Side-chain edits in a nanobody designed against FliW

Our target was the flagellar biosynthesis protein FliW, from Arcobacteraceae, with this sequence: MYKIELPLLGFENIKELNIKTIDNNFSTLILNENKKLNINIVDISYFKKMNFNFNIDDEVLKKLHIHEQKDFKIYFCVVMQNPIEDSIVNLAAPILINEKHKLIGQYVIKNKIPKLLTTLKDNIL

The starting nanobody, numbered straight along its chain, was: DVQLVESGGGLVQPGGSLRLSCAASGFKSVILGMGWFRQAPGKEREFIGAIIYFSGNIFYAVSVKGRFTISRDNSKNTLYLQMNSLRPEDTAVYYCAATSEISLDLTTVKYYWGQGTLVTVSS

Here is the predicted structure of the unmutated complex.
Amino acid sequence: MYKIELPLLGFENIKELNIKTIDNNFSTLILNENKKLNINIVDISYFKKMNFNFNIDDEVLKKLHIHEQKDFKIYFCVVMQNPIEDSIVNLAAPILINEKHKLIGQYVIKNKIPKLLTTLKDNIL
Amino acid sequence: DVQLVESGGGLVQPGGSLRLSCAASGFKSVILGMGWFRQAPGKEREFIGAIIYFSGNIFYAVSVKGRFTISRDNSKNTLYLQMNSLRPEDTAVYYCAATSEISLDLTTVKYYWGQGTLVTVSS
């Protein structure tokens, strides 16, 4: 069970969740006890290139107990499509996970980014 | 206060080797990438190589690939540059750089810079 330290957009009343690992790149956030409410996420390392840069606020790093890079992973929310390669990735609000401390949060990127959405096929952020 | 301190520069003969070190301290944010640049007299600063912490990927400039090796010590926030088969054209001030930006392309990030260490390759 992971504690939510930064509210998930649209699910601000949910305070904890479970995470199901699918493979090295994909996981599912399980928000509801009956597992009817899920969010798919993809690790940033899935992508080969990135056309923008961003910072994580110090306050966010403190809330998530992040002191060095190995303390956390960065994911993006994915809306799965058919075929899977057309699945839509939301770039604007990455998910930050501290596995050691079981902490998770959604961070809204504060600087302008060139695009808000991409696809799994594009493989470029 | 953020500090990057390079060390290990000096005079070396052509064909020789030298190891540079860079110690990072005073960061309030998390270091997410580090790299080396150099600047020869009268030239623009040149990218040498860098490591992206999230991916573990290490990139090298074509001019040094196969001769230079980047490594790091995460426990001490220390970056190393092993320089082998040195040539007179490698003579430059070598700068360590670090970023706290999330990126997969370290040519576009905002860097904190060290003071530099002089490497002279000469007979």

Every structure and every change in binding you will meet here was predicted by computation, and none was measured.

We begin in the binder's CDR3 loop, where L to R at position 104 shifted predicted binding very unfavorably from the starting design. The leucine had rested against the target's F47, K49 and M50, and with arginine there was no reliable model of the complex. A positive charge was probably ill suited to two greasy side chains and a lysine. The starting design remained our incumbent, the best so far.

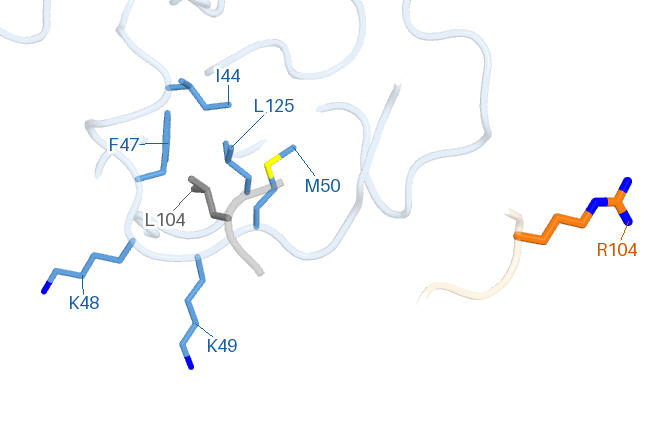
L to R at position 104 is laid onto the earlier pose, with the old side chain gray, the new one orange, and target residues including F47, K49 and M50 blue. Each close-up shows one of several predicted models, with close polar atoms joined by dashes; the description keeps to bonds found in a majority of the models.

Next door, the edit D to T at position 105 severely compromised predicted affinity. The aspartate had only grazed the target's M50 and N53, yet this variant could not be placed with any certainty. Such light contacts don't explain the loss, though the aspartate may have helped shape the loop.

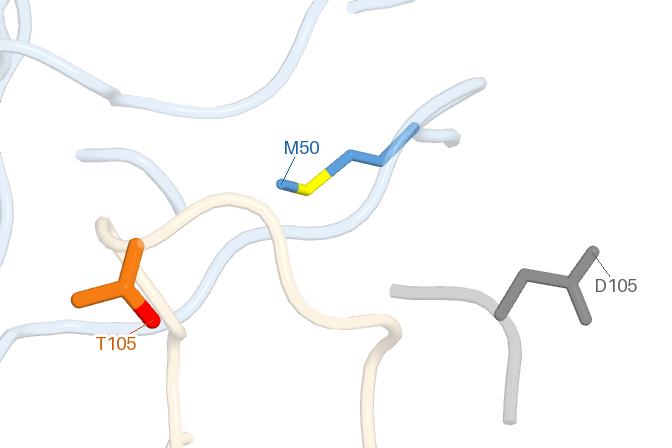
D to T at position 105 is overlaid on the earlier pose beside the target's M50.

The variant with I to V at position 102 performed better than the incumbent in the predictions, and took its place. Both residues made a backbone-to-backbone hydrogen bond with the target's F54, and both nestled against its F54, I56 and I74. So the contacts alone don't account for the gain. Valine keeps the branched, nonpolar character of isoleucine with one carbon fewer, and perhaps fitted more comfortably.

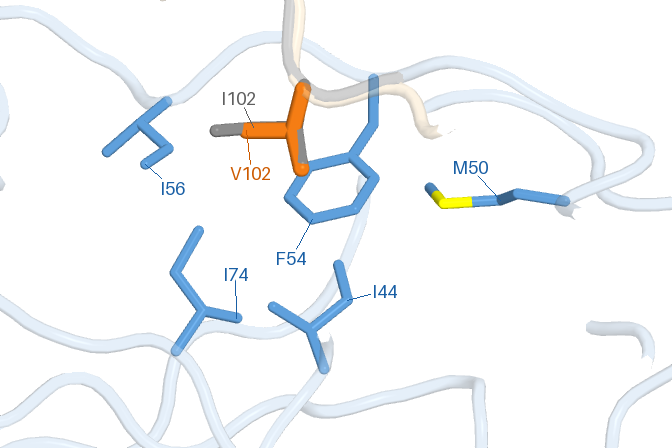
I to V at position 102 appears among the target's F54, I56 and I74.

Introduced together, V to A at position 102 and L to N at position 104 were a major setback for predicted binding. The valine had met the target's F54, I56 and I74, and the leucine its F47, K49 and M50. Without them, no convincing complex emerged. Shrinking one side chain and making the other polar plausibly removed hydrophobic support, but we can't divide the blame.

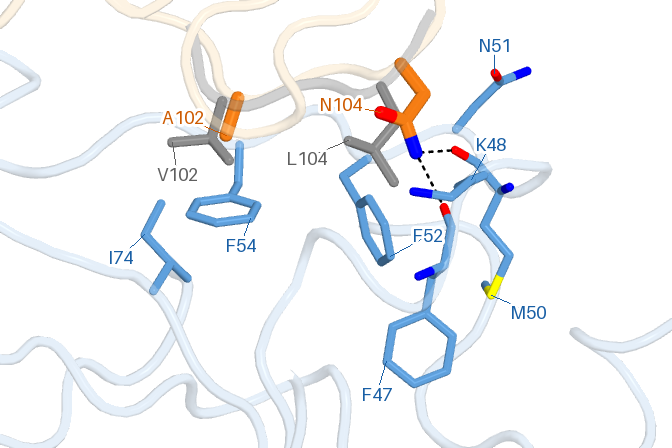
V to A at position 102 and L to N at position 104 are shown with the target's F47, M50, F54 and I74.

Over in CDR1, I to N at position 31, when placed in the incumbent, left predicted binding about where it was. Either residue merely brushed the target's Q69, which may be why a polar replacement was tolerated. The binder's neighboring V30 lost touch with the target's H67 and Q69 at no evident cost. The incumbent kept its isoleucine.

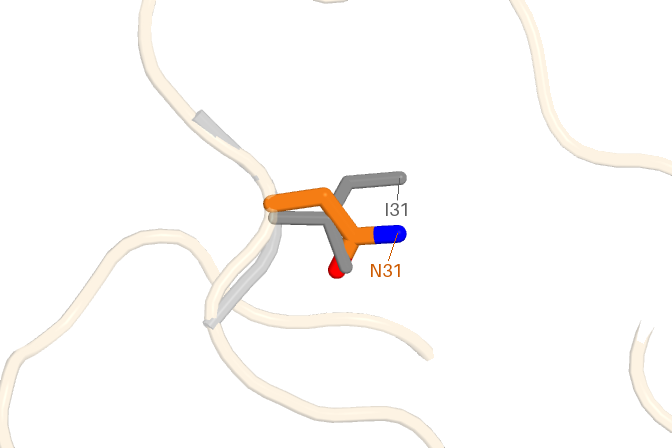
I to N at position 31 is shown with no target residue near enough to draw.

The edit V to I at position 30 largely spared predicted affinity, without improving it. Valine had lain against the target's L61, I66, H67, E68 and Q69. Isoleucine held on to L61, H67 and E68, gave up I66 and Q69, and reached F72. That looked like an even trade on a surface with room for either side chain, and the valine stayed.

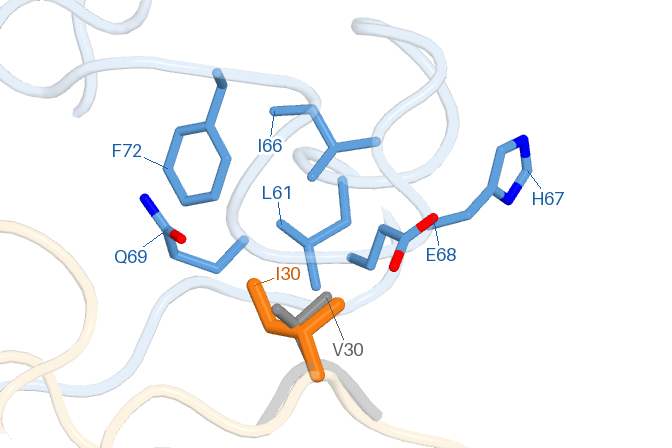
V to I at position 30 faces the target's L61, I66, H67, E68, Q69 and F72.

The variant combining I to F at position 31 with F to N at position 54 was predicted to perform far worse than the incumbent. The binder's I31 had scarcely met the target's Q69, while the binder's F54, in CDR2, had leaned on the target's Q69, F72 and I74. No dependable bound arrangement remained. A polar residue facing that mostly hydrophobic patch could have been responsible, as could the added bulk at 31.

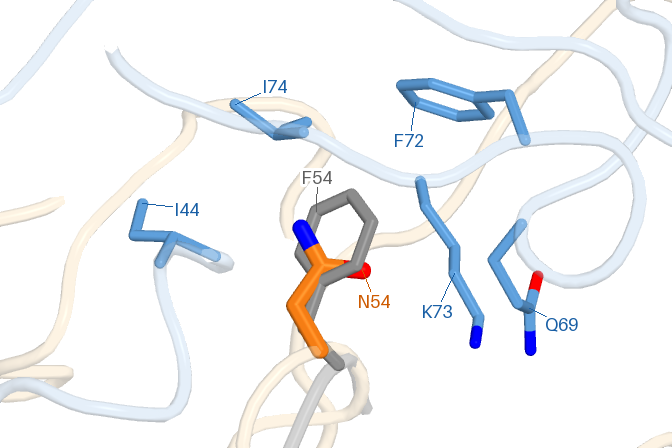
F to N at binder position 54 is shown near the target's I44, Q69, F72 and I74.

Back in CDR3, E to L at position 101 with V to R at position 102 was a severe setback for modelled binding. In the incumbent, the glutamate had touched the target's N53 and hydrogen-bonded to its N55, while the valine sat against its F54, I56 and I74. The variant gave no trustworthy complex. Leucine's side chain cannot make that hydrogen bond, and arginine brings length and charge to a nonpolar site, so either edit may have hurt.

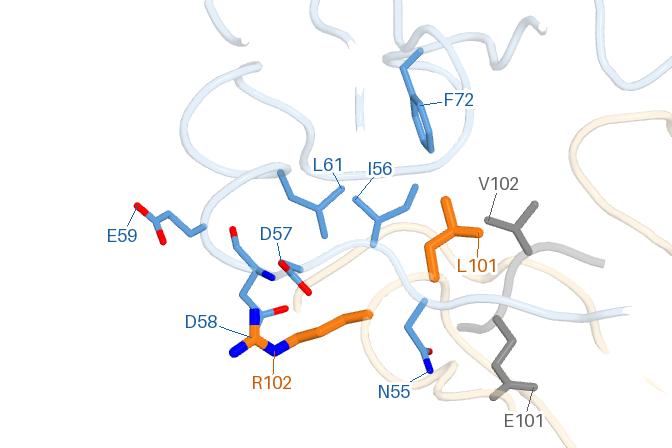
E to L at position 101 and V to R at position 102 are laid onto the earlier pose near the target's N55, I56, D58 and F72.

Placed in the incumbent, I to Y at position 31 and F to Y at position 54 shifted predicted binding unfavorably. The binder's Y31 gained a hydrogen bond, through backbone, with the target's Q69. Its Y54 kept the target's F72 and I74 but exchanged Q69 for I44. Meanwhile, the binder's V30 lost the target's E68, and its L32 lost the target's Q69. The larger side chains may have nudged CDR1 aside, costing more than the new bond returned.

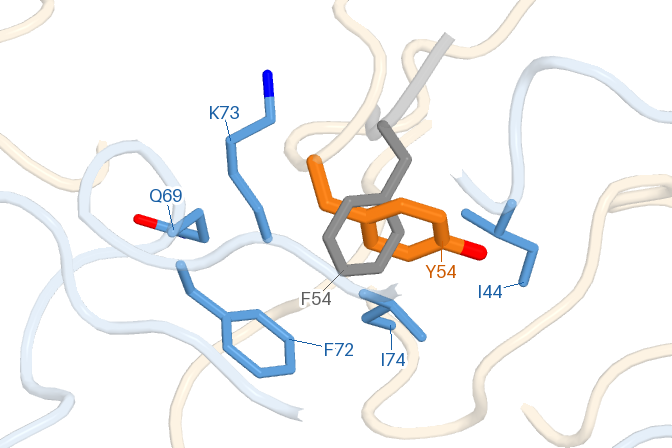
F to Y at binder position 54 appears with the target's I44, Q69, F72 and I74.

The paired edits F to I at position 54 and S to T at position 100 boosted predicted affinity, and both entered the incumbent. The binder's I54 settled against the target's I44, leaving the ring's former partners Q69, F72 and I74. Threonine at 100, like serine, only skimmed the target's N55. So an aromatic ring at 54 was dispensable. A compact hydrophobe may have fitted better, or threonine may have steadied CDR3, but neither edit was tried alone.

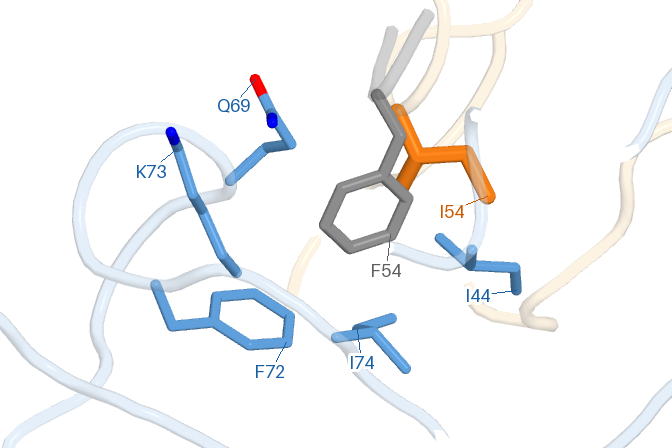
F to I at binder position 54 is seen alongside the target's I44, Q69, F72 and I74.

With V to S at position 102 and D to N at position 105, the next variant performed far worse than this new incumbent in the predictions. The valine had occupied the target's F54, I56 and I74 patch, the aspartate had lightly touched its M50 and N53, and now no clear binding mode was found. Serine probably offered that patch too little nonpolar surface. Remember, though, that replacing the aspartate with threonine had been very damaging by itself.

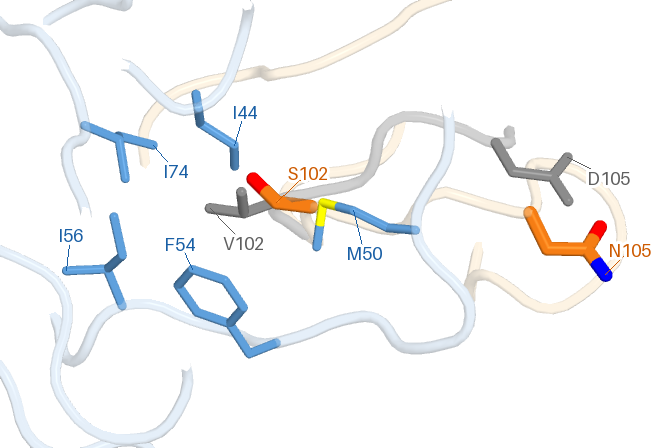
V to S at position 102 and D to N at position 105 are overlaid on the earlier pose with the target's M50, F54, I56 and I74.

Introduced alone, L to F at position 104 was a setback for predicted binding. The ring retained the leucine's contacts with the target's F47 and M50, lost K49, and picked up I44 and K48. It did less harm than arginine had, which suggests that hydrophobicity mattered here, but that leucine's size and shape mattered too.

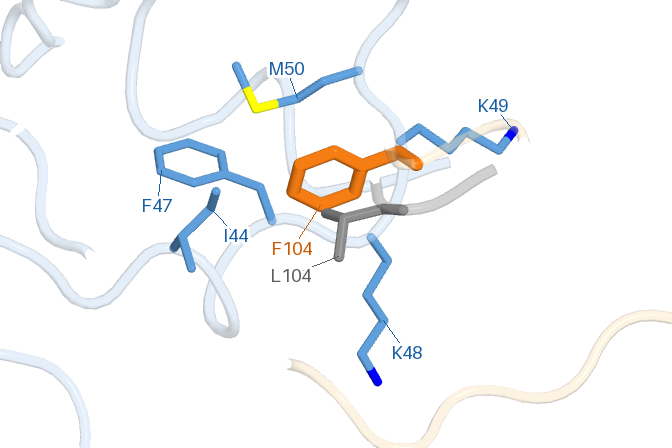
L to F at position 104 sits among the target's I44, F47, K48, K49 and M50.

E to T at position 101 and L to Y at position 104, when placed in the incumbent, shifted computed binding sharply for the worse. The glutamate had lain against the target's N53 and the leucine against its F47, K49 and M50, but the variant's position was too uncertain to assign contacts. Tyrosine may have added an awkward hydroxyl to an already unwelcome ring, although the threonine could also have contributed.

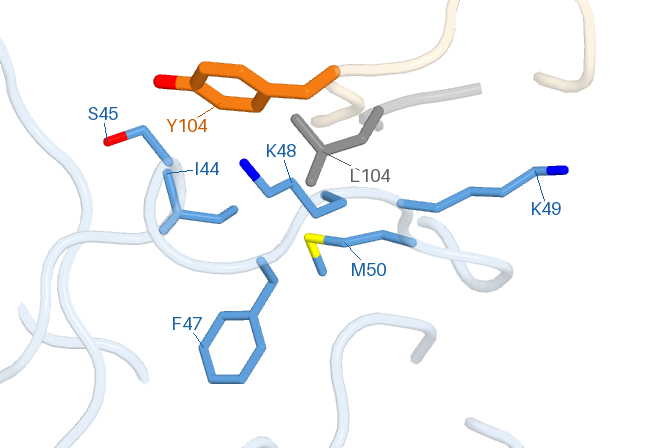
L to Y at position 104 is shown near the target's I44, F47, K49 and M50.

The edits T to Y at position 100 and V to K at position 102 badly compromised expected affinity. The threonine had made only glancing contact with the target's N55, whereas the valine had been tucked against its F54, I56 and I74. No credible complex was obtained. Lysine's charge seemed a poor match for those residues, and tyrosine may have crowded the loop as well.

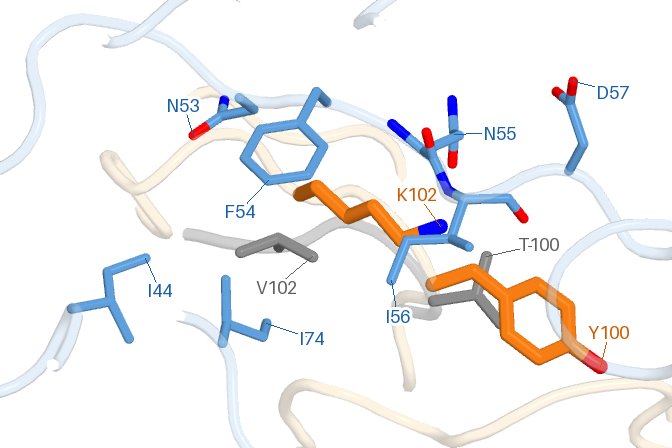
T to Y at position 100 and V to K at position 102 are laid onto the earlier pose beside the target's F54, N55, I56 and I74.

The variant carrying V to N at position 30 and V to W at position 102 was computed to perform far worse than the incumbent. The binder's V30 had rested on the target's L61 and the stretch from I66 to Q69, and its V102 on the patch around the target's F54. Again the binder could not be placed reliably. Tryptophan, although hydrophobic, was plausibly too large, and asparagine may have weakened the CDR1 contact at the same time.

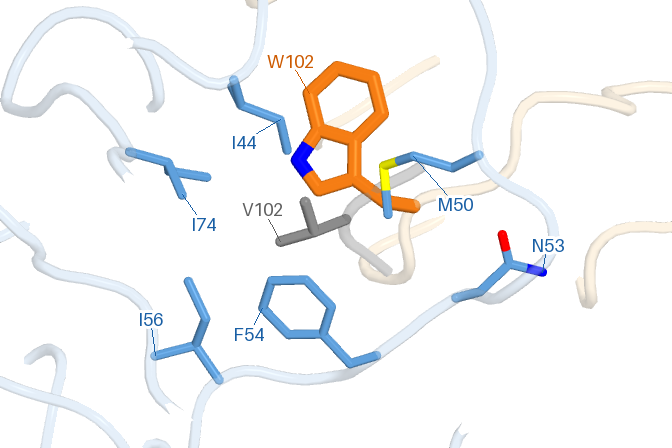
V to W at position 102 is superimposed on the earlier pose among the target's M50, F54, I56 and I74.

Introduced into CDR2, Y to N at position 53 was a setback for modelled binding. Like the tyrosine, the asparagine lay against the target's Q69, and it added a backbone hydrogen bond with that residue. But the binder's V30 lost contact with the target's I66 and H67, so the tyrosine may have helped position CDR1. Once again, a new hydrogen bond to Q69 came with lost packing nearby and a poorer prediction.

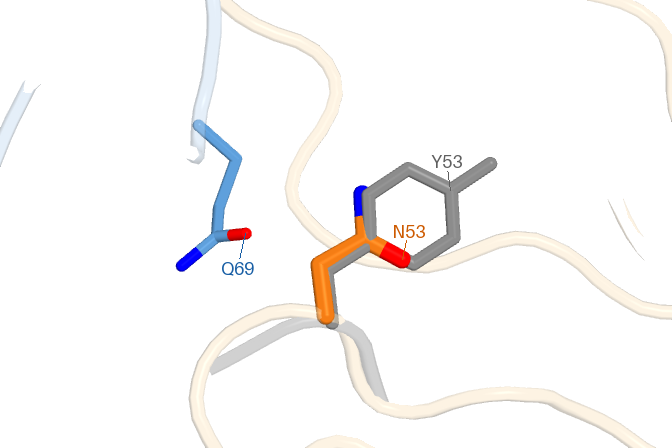
Y to N at binder position 53 is shown beside the target's Q69.

Together, the edits S to N at position 55 and E to Q at position 101 boosted predicted affinity, and both were kept. The binder's S55 had had no consistent partner, and asparagine there just reached the target's S45. The binder's Q101 stayed against the target's N53 and added a hydrogen bond to the target's N55. A neutral amide, able to donate and accept, may have suited those asparagines. Still, glutamate had bonded to the same residue in an earlier incumbent, and neither edit was isolated.

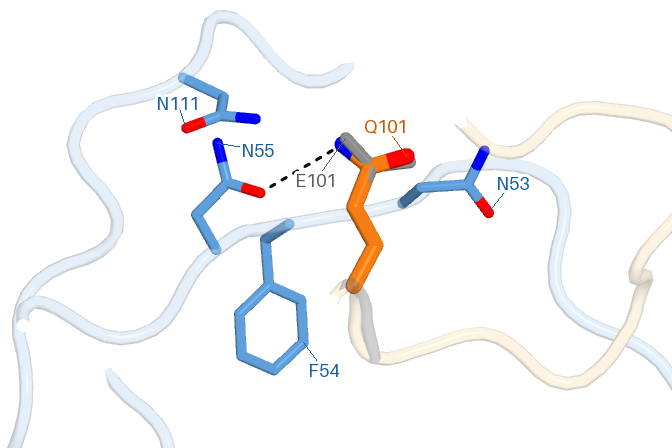
E to Q at position 101 appears with the target's N53, F54 and N55.

That variant was the best overall, and was predicted to bind far better than the start. It carried F to I at position 54, S to N at position 55, S to T at position 100, E to Q at position 101 and I to V at position 102.

Its sequence was: DVQLVESGGGLVQPGGSLRLSCAASGFKSVILGMGWFRQAPGKEREFIGAIIYINGNIFYAVSVKGRFTISRDNSKNTLYLQMNSLRPEDTAVYYCAATTQVSLDLTTVKYYWGQGTLVTVSS

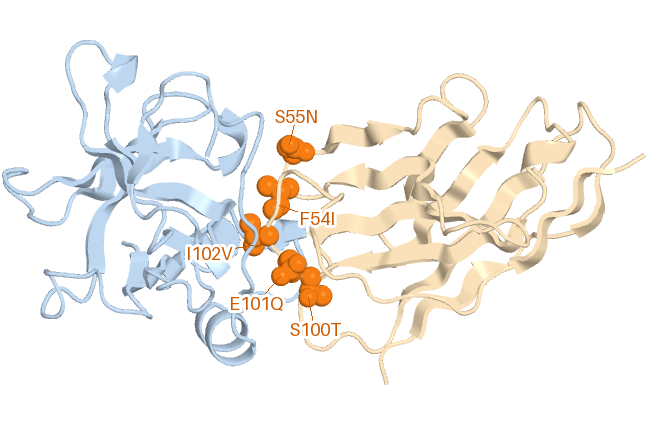
The whole final complex shows the target in pale blue and the binder in pale orange, with side chains that differ from the start as orange spheres.

So what did FliW want from a binder? The predictions favored modestly sized aliphatic side chains in CDR3: valine at 102 against the target's F54, I56 and I74, with a backbone hydrogen bond to that F54, and leucine at 104 against its F47, K49 and M50. Around them, the favored design was polar. Its Q101 hydrogen-bonded to the target's N55, and its S103 and T108, neither of which was varied, to the target's N53.

On the other loops, the predictions favored valine or isoleucine at 30 near the target's L61, and tyrosine at 53 against its Q69, with the binder's unedited L32 meeting the target's Q69 and F72. Isoleucine at 54, asparagine at 55, threonine at 100 and glutamine at 101 earned their places only as members of pairs.

The predictions argued against arginine or an aromatic ring at 104, and against giving up the binder's D105, however slight its contacts looked. Every variant with a tiny, polar, charged or bulky residue at 102 also fared very badly, though each carried a second edit. And they favored preserving the packing around the binder's V30 over trading it for a hydrogen bond to the target's Q69.